The target is a bacterial EfeO-type cupredoxin-like domain-containing protein.

Target sequence: MHMPKATAQPGKAVAAKTVAIKNFAFAPAAVKVPVGTTVTWTNTDEEPHTVSATSGPFRSGTLMTGATYRYTFTKPGKYRYLCTIHPFMLGTVVVTQ

Starting minibinder sequence: QPFDFKKDAKNFFENIPDFTFEEQKEILGALEVALIANRLDPKTFEFYEDFIEELTEILESQL

Modelled complex:
């Protein structure tokens, strides 16, 4: 039996609380933080972007160049998001206890 | 070129299995809005059209 482990690993989730939006991507694309952490997104592209949860509580509105968005995660879980202007841009926040 | 379907599709579709069916439907809706918003730019229109076609097949395979 060679099944992968049943629990999905957060891809390459890194311990970080800042995410740059650059080159039409979230960098890092996956972050992991403890409960209570405020994550900050900064748009470093010239194009506008958003940070919008696919099925969760956070939505930034339009972030122009240099704008930031912050959200404080109070519950553990895996939170997926995208840019609603460029919906191929996907990201993940893994919130650990 | 900021949009490269082969590169961006690889990253996108490698991550899609981590999304729930409902989240995938929401992403599909967002891609459809992006398609319409770019209807006058043939390269960008085709870029979104390709994502929509492939994601639709994935969603249909789960019904």
């Amino acid at each position: 039996m060679h099944m992968p482990k049943a629990t999905a690993q957060p891809g390459k989730a890194v311990a970080a609380k800042t995410v740059a939006i650059k080159n039409f991507a979230f960098a890092p694309a996956a972050v992991k933080v403890p409960v209570g952490t405020t994550v900050t997104w900064t748009n470093t592209d010239e194009e506008p972007h958003t940070v919008s949860a696919t099925s969760g509580p956070f939505r930034s509105g339009t972030l122009m160049t240099g704008a930031t968005y912050r959200y404080t995660f109070t519950k553990p879980g895996k939170y997926r998001y995208l840019c609603t202007i460029h919906p191929f841009m996907l990201g993940t926040v893994v919130v650990t206890q | 070129q900021p949009f490269d379907f082969k590169k961006d599709a690889k990253n996108f579709f490698e991550n899609i299995p981590d999304f729930t069916f409902e989240e995938q439907k929401e992403i599909l809706g967002a891609l459809e809005v992006a398609l319409i918003a770019n209807r006058l730019d043939p390269k960008t229109f085709e870029f979104y059209e390709d994502f929509i076609e492939e994601l639709t097949e994935i969603l249909e395979s789960q019904l």

All structures and outcomes here are computed predictions, and none has been confirmed by experiment.

## Mutant 1

Is the binder with F47->H and F51->Y predicted to improve on the starting design? No, it is a large step backward.

Both phenylalanines sit in helix 3 and rest against target F88. With the more polar rings, no reliable binding pose emerges. F88 may prefer nonpolar neighbours, though neither edit can be blamed alone. The start remains the working design, which is replaced only when a mutant ranks higher.

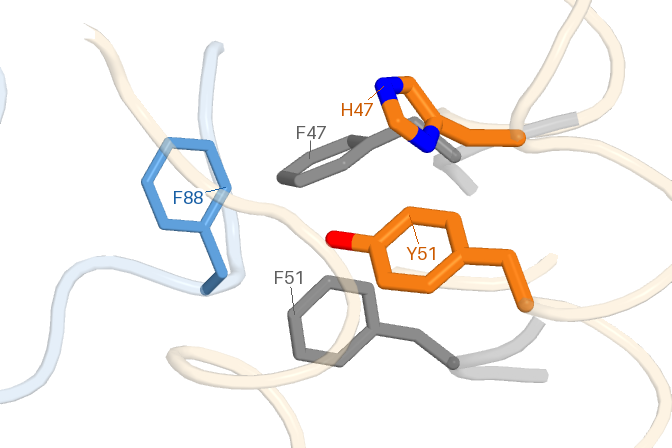
F47->H and F51->Y overlaid on the earlier pose beside target F88, with old side chains gray, new ones orange and target residues blue. Here and below, any dashes link polar atoms that lie close in one sampled model; the text counts only contacts that most of the models share.

## Mutant 2

How does I27->L alter the interaction with the target? The predicted interaction is greatly diminished.

Binder I27, in helix 2, lies against target L90, whereas the leucine mutant cannot be placed with confidence. The two side chains are equal in size and both hydrophobic, so the position of the branch probably matters.

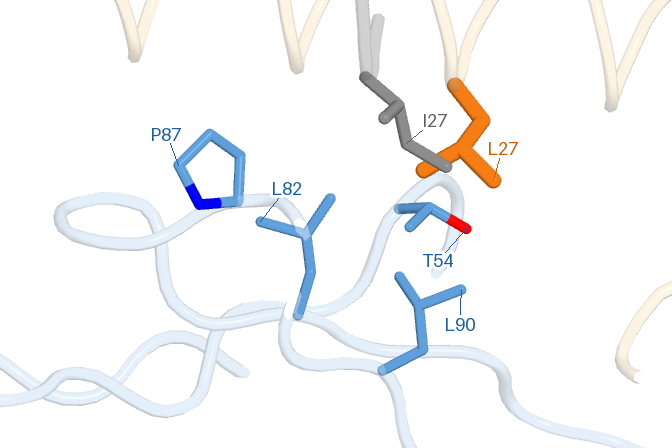
I27->L with target T54, L82, P87 and L90.

## Mutant 3

Would you expect E26->Q to destabilise the complex? No, the complex is predicted to be stabilised, and Q26 joins the working design.

This helix 2 position only grazes target T54 before and after losing its charge, so its own contacts do not explain the gain. Elsewhere, binder K7 gains a hydrogen bond to the backbone of target N23, and binder N15 and I16 reach target L90, while binder Y48 leaves target P87.

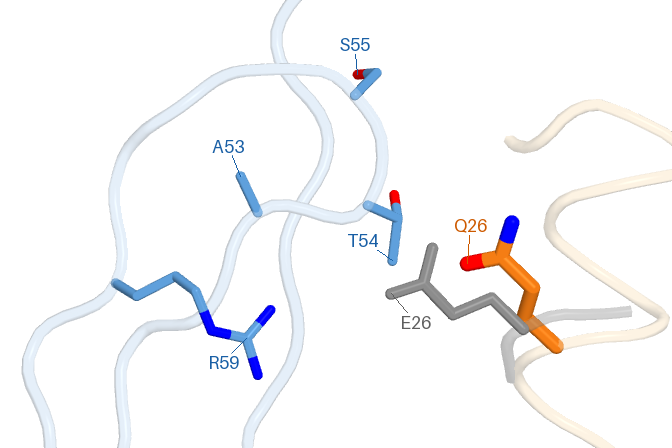
E26->Q with target A53, T54, S55 and R59.

## Mutant 4

P2->Q with E23->D: good or bad for binding? Bad, as predicted binding drops.

In the binder's opening loop, Q2 loses the contact proline makes with target F24. In helix 2, E23 hydrogen-bonds to target T54 and S55 and forms a salt bridge with target R80. The shorter D23 keeps the bridge and the T54 bond but loses S55 and its packing against T54 and R80. Either edit could account for the drop.

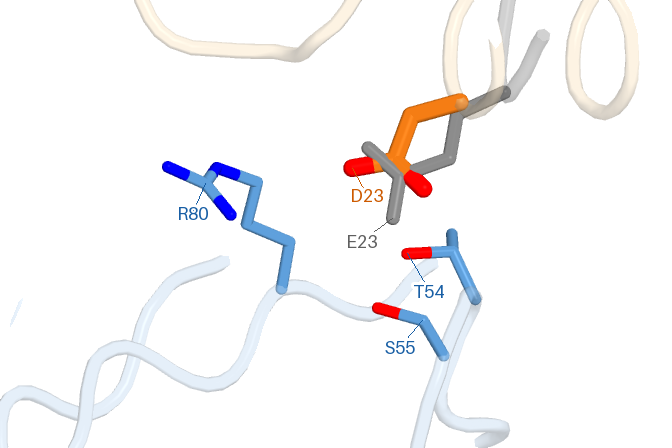
E23->D with target T54, S55 and R80.

## Mutant 5

Is Y48->T predicted to improve on the working design? No, it ranks far lower.

Binder Y48, in helix 3, leans on target F88, and with threonine there is no dependable pose. A small side chain that favours helices less may both leave a gap and loosen helix 3.

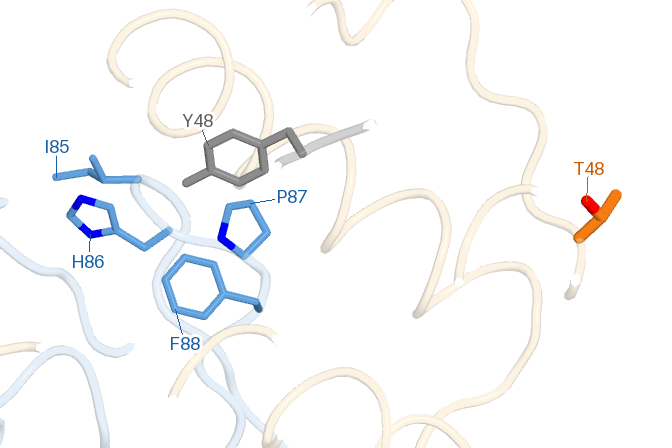
Y48->T overlaid on the earlier pose, with target I85, H86, P87 and F88.

## Mutant 6

What does F12->Y do to the interaction? It sharply weakens the modelled interaction.

From helix 1, binder F12 presses against target F88 and L90. Tyrosine only brushes them, and the binder shifts, losing the K7 hydrogen bond as its N15 moves from target L90 to T7 and A8. The added hydroxyl seems a poor fit for this nonpolar spot.

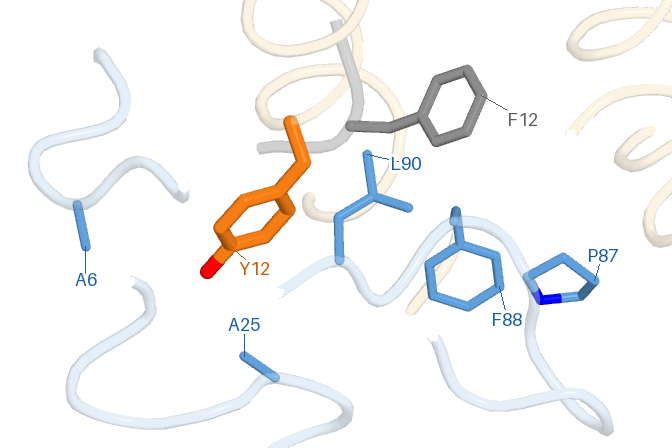
F12->Y with target A6, A25, F88 and L90.

## Mutant 7

Would D18->Q destabilise the complex? No, predicted stability stays about the same, and the working design keeps D18.

At the end of helix 1, D18 makes a salt bridge with target K78 and a backbone hydrogen bond to target R80. Glutamine gives up both but still lies against K78 and hydrogen-bonds to it, so the charge appears dispensable.

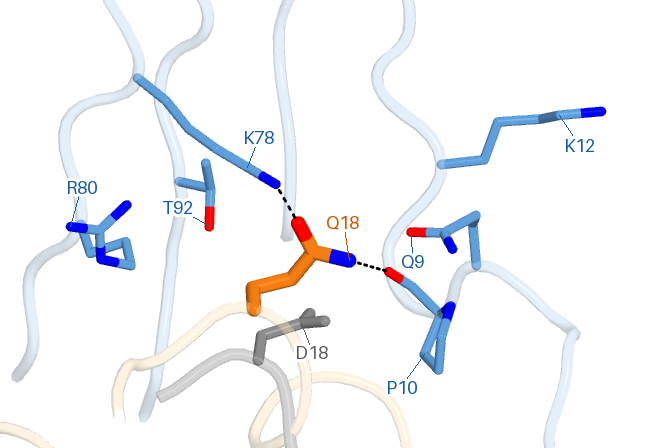
D18->Q with target K78, R80 and T92.

## Mutant 8

Is E14->A a good or a bad idea for binding? Neither, really: predicted binding holds steady, and the edit is not carried forward.

Binder E14, in helix 1, hardly reaches target K12, while A14 hydrogen-bonds to it through the binder's backbone. The glutamate side chain probably contributes little.

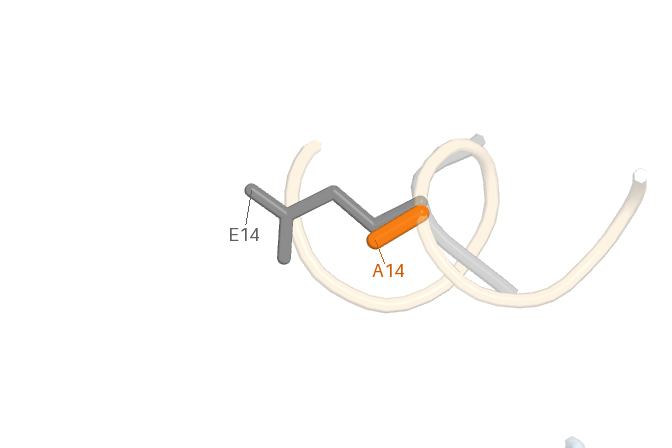
E14->A, with no target residue close enough to be drawn.

## Mutant 9

Does Y48->P promise an improvement on the working design? No, it is predicted to be much worse.

The binder loses a ring that meets target F88, and its placement becomes uncertain. Proline also lacks the backbone NH used in helical hydrogen bonding, so it may distort helix 3. Since threonine fails too, losing the ring may be enough.

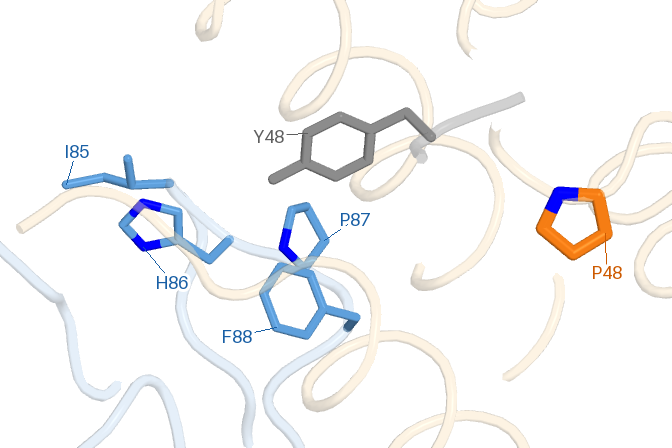
Y48->P overlaid on the earlier pose, with target I85, H86, P87 and F88.

## Mutant 10

How does F19->R change the interaction? The computed interaction is much weaker.

Binder F19, in the loop after helix 1, nestles against target T54, R80 and L90. Arginine keeps the last two contacts and hydrogen-bonds to the backbone of target G91, but brings a positive charge close to R80. Repulsion is a likely cost, and binder E23 also loses its hold on target T54.

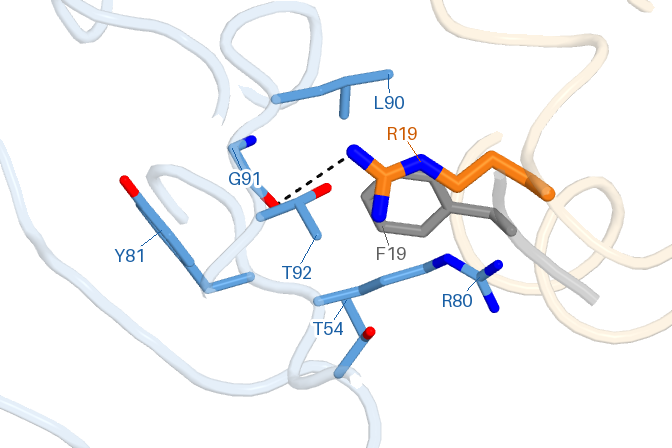
F19->R with target T54, R80, L90 and G91.

## Mutant 11

Would you expect D18->T with E23->S to destabilise the complex? Yes, the predicted destabilisation is severe.

The edits remove the acids that pair with target K78 and R80, and no credible pose remains. Because binder position 18 tolerates neutral glutamine, E23->S is the likelier cause, although this mutant does not isolate it.

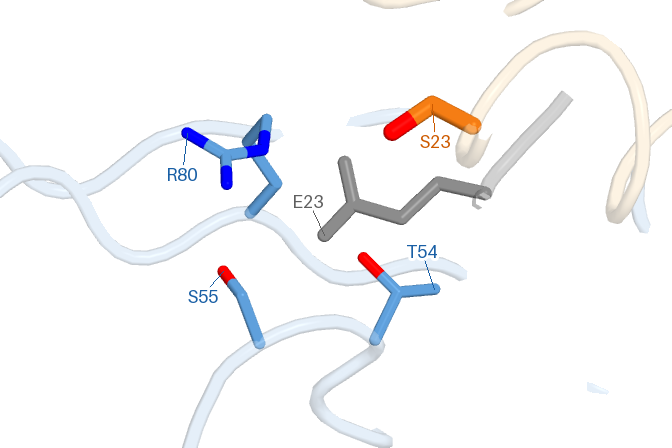
E23->S overlaid on the earlier pose, with target T54, S55 and R80.

## Mutant 12

I27->T plus F47->H: helpful or harmful? Harmful, with a steep fall in predicted binding.

In the working design, I27 touches target L82 and F47 touches target F88. Both edits bring polar groups to hydrophobic contacts, which may be why the mutant has no convincing pose. Their effects cannot be separated.

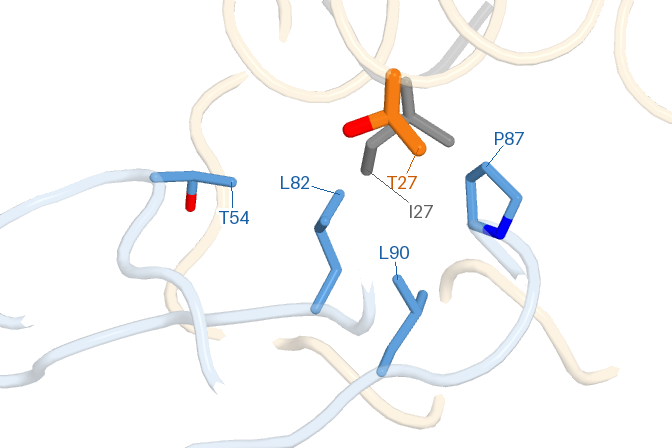
I27->T overlaid on the earlier pose, with target T54, L82, P87 and L90.

## Mutant 13

Is F12->W with N15->I predicted to beat the working design? No, it falls far behind.

Both helix 1 positions keep their partners, W12 meeting target F88 and L90 and I15 meeting L90. However, binder P2, K7 and D18 lose contacts with target F24, N23 and K78, respectively, despite some new packing elsewhere. Tryptophan's bulk may disturb the fit, but I15 could share the blame.

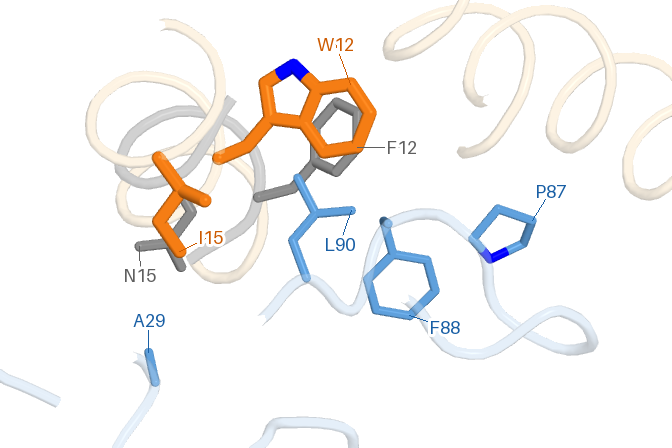
F12->W and N15->I with target A29, P87, F88 and L90.

## Mutant 14

How do F3->Y and Q26->D affect the interaction? Together they greatly diminish it in the prediction.

Binder F3, in the opening loop, spans target F24 and F88. Tyrosine keeps F24 but trades F88 for H86, while binder D26 settles against target T54. The pose moves and the binder's K7 hydrogen bond disappears. Either the new hydroxyl or the restored negative charge could be responsible.

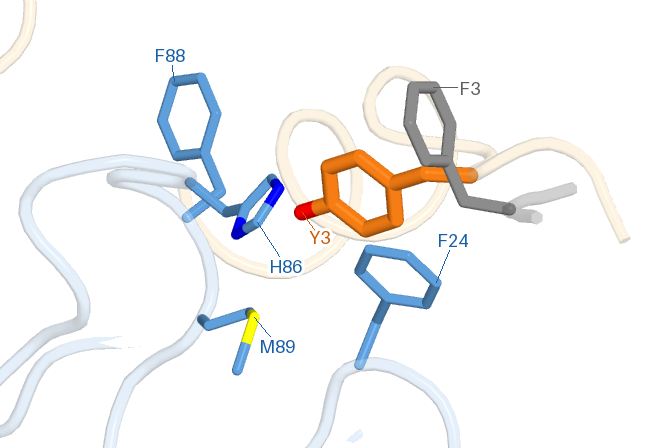
F3->Y with target F24, H86, F88 and M89.

## Mutant 15

Is E23->N likely to destabilise the complex? Yes, the modelled complex is far less stable.

Asparagine is shorter than glutamate and uncharged, and the mutant yields no trustworthy pose. This single edit suggests that the links from binder E23 to target T54, S55 and R80 form an anchor.

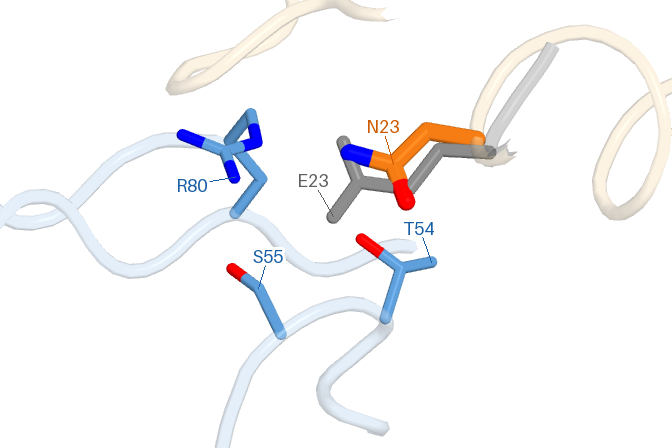
E23->N overlaid on the earlier pose, with target T54, S55 and R80.

## Mutant 16

F12->D: good idea or bad? Bad, as expected binding drops a long way.

Aspartate still touches target F88 and L90, but the binder repositions, and its P2, K7 and D8 lose contacts. A small charged group is presumably a poor substitute for a ring against these hydrophobic residues.

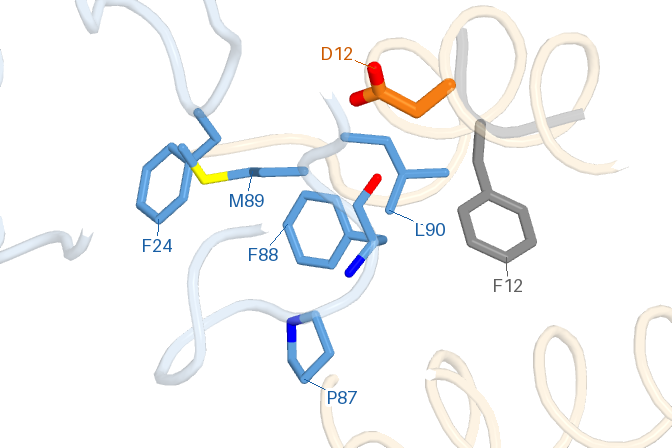
F12->D with target F24, P87, F88 and L90.

## Mutant 17

Are F3->M and I27->V predicted to improve on the working design? Yes, they are an improvement, and both are carried forward.

The flexible M3 keeps the contacts with target F24 and F88, and V27 meets target L90 in place of L82. Binder Q26 and Y48 gain packing against target T54 and P87, respectively, while P2, N15 and D18 lose some. Valine preserves isoleucine's nonpolar character and its branch near the backbone, which may explain why it fits, but neither edit earns the credit alone.

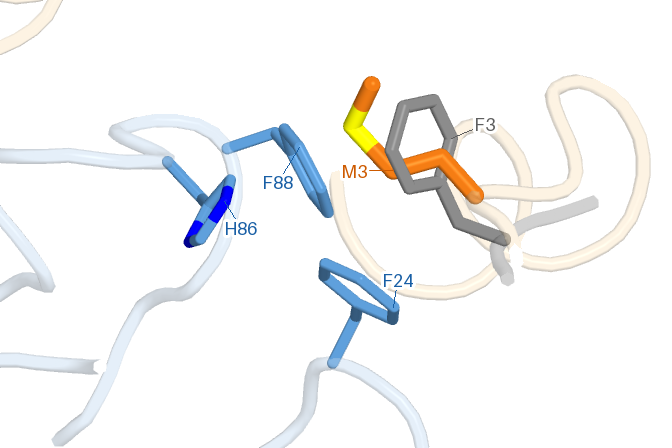
F3->M with target F24, H86 and F88.

## Mutant 18

How does F51->L alter the interaction? The predicted interaction is enhanced, and L51 joins the working design.

Leucine still meets target F88 from helix 3, so a ring seems unnecessary here. Binder N15 regains target L90, and binder F19 and E23 engage target T54, while binder D18 and Q26 each lose a contact. The smaller side chain may let the binder seat better.

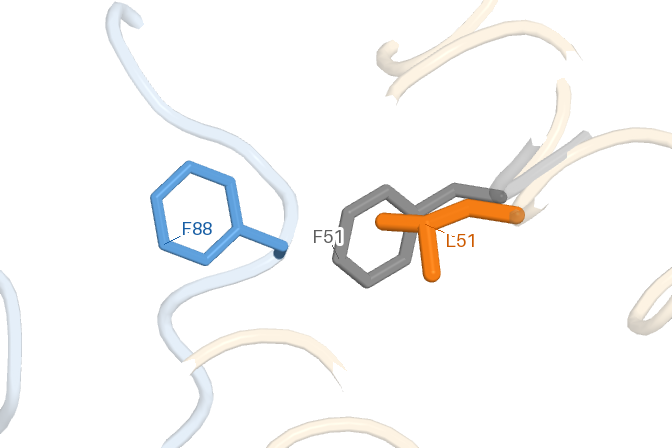
F51->L with target F88.

## What the target wants

The best design overall carries F3->M, E26->Q, I27->V and F51->L. It ranks far above the start and has a confidently predicted interface.

Final sequence: QPMDFKKDAKNFFENIPDFTFEEQKQVLGALEVALIANRLDPKTFEFYEDLIEELTEILESQL

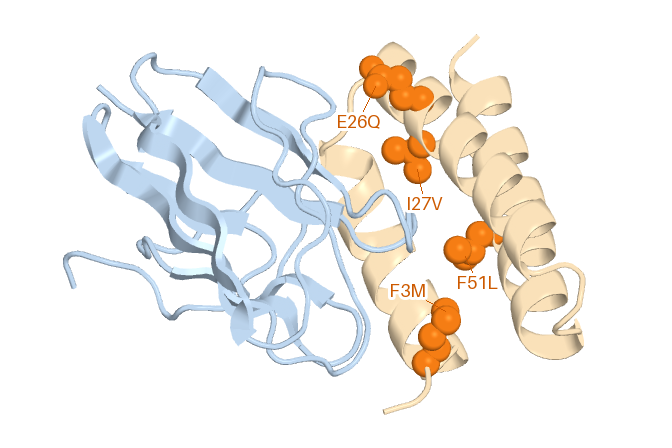
The final complex, with the target pale blue, the binder pale orange and side chains that differ from the start as orange spheres.

The predictions favor a largely hydrophobic cradle around target P87, F88 and L90. Binder M3, F12, L31, F47, Y48 and L51 surround F88; binder A30, L31, A34 and Y48 cover P87; and binder F12, N15, I16, F19 and V27 meet L90.

On the binder, they favor phenylalanine at 12 and 19, tyrosine at 48 and leucine at 51, with methionine at 3 and valine at 27 supported as a pair. At the polar edge, they favor glutamate at 23 to reach target T54, S55 and R80, and neutral glutamine at 26. Binder positions 14 and 18 can each give up their charge.

They argue against a hydroxyl or charge at 12, a positive charge at 19, a short neutral residue at 23, leucine at 27, and threonine or proline at 48. Polar rings at 3, 47 and 51 and tryptophan at 12 also look risky, though they appear only alongside other edits.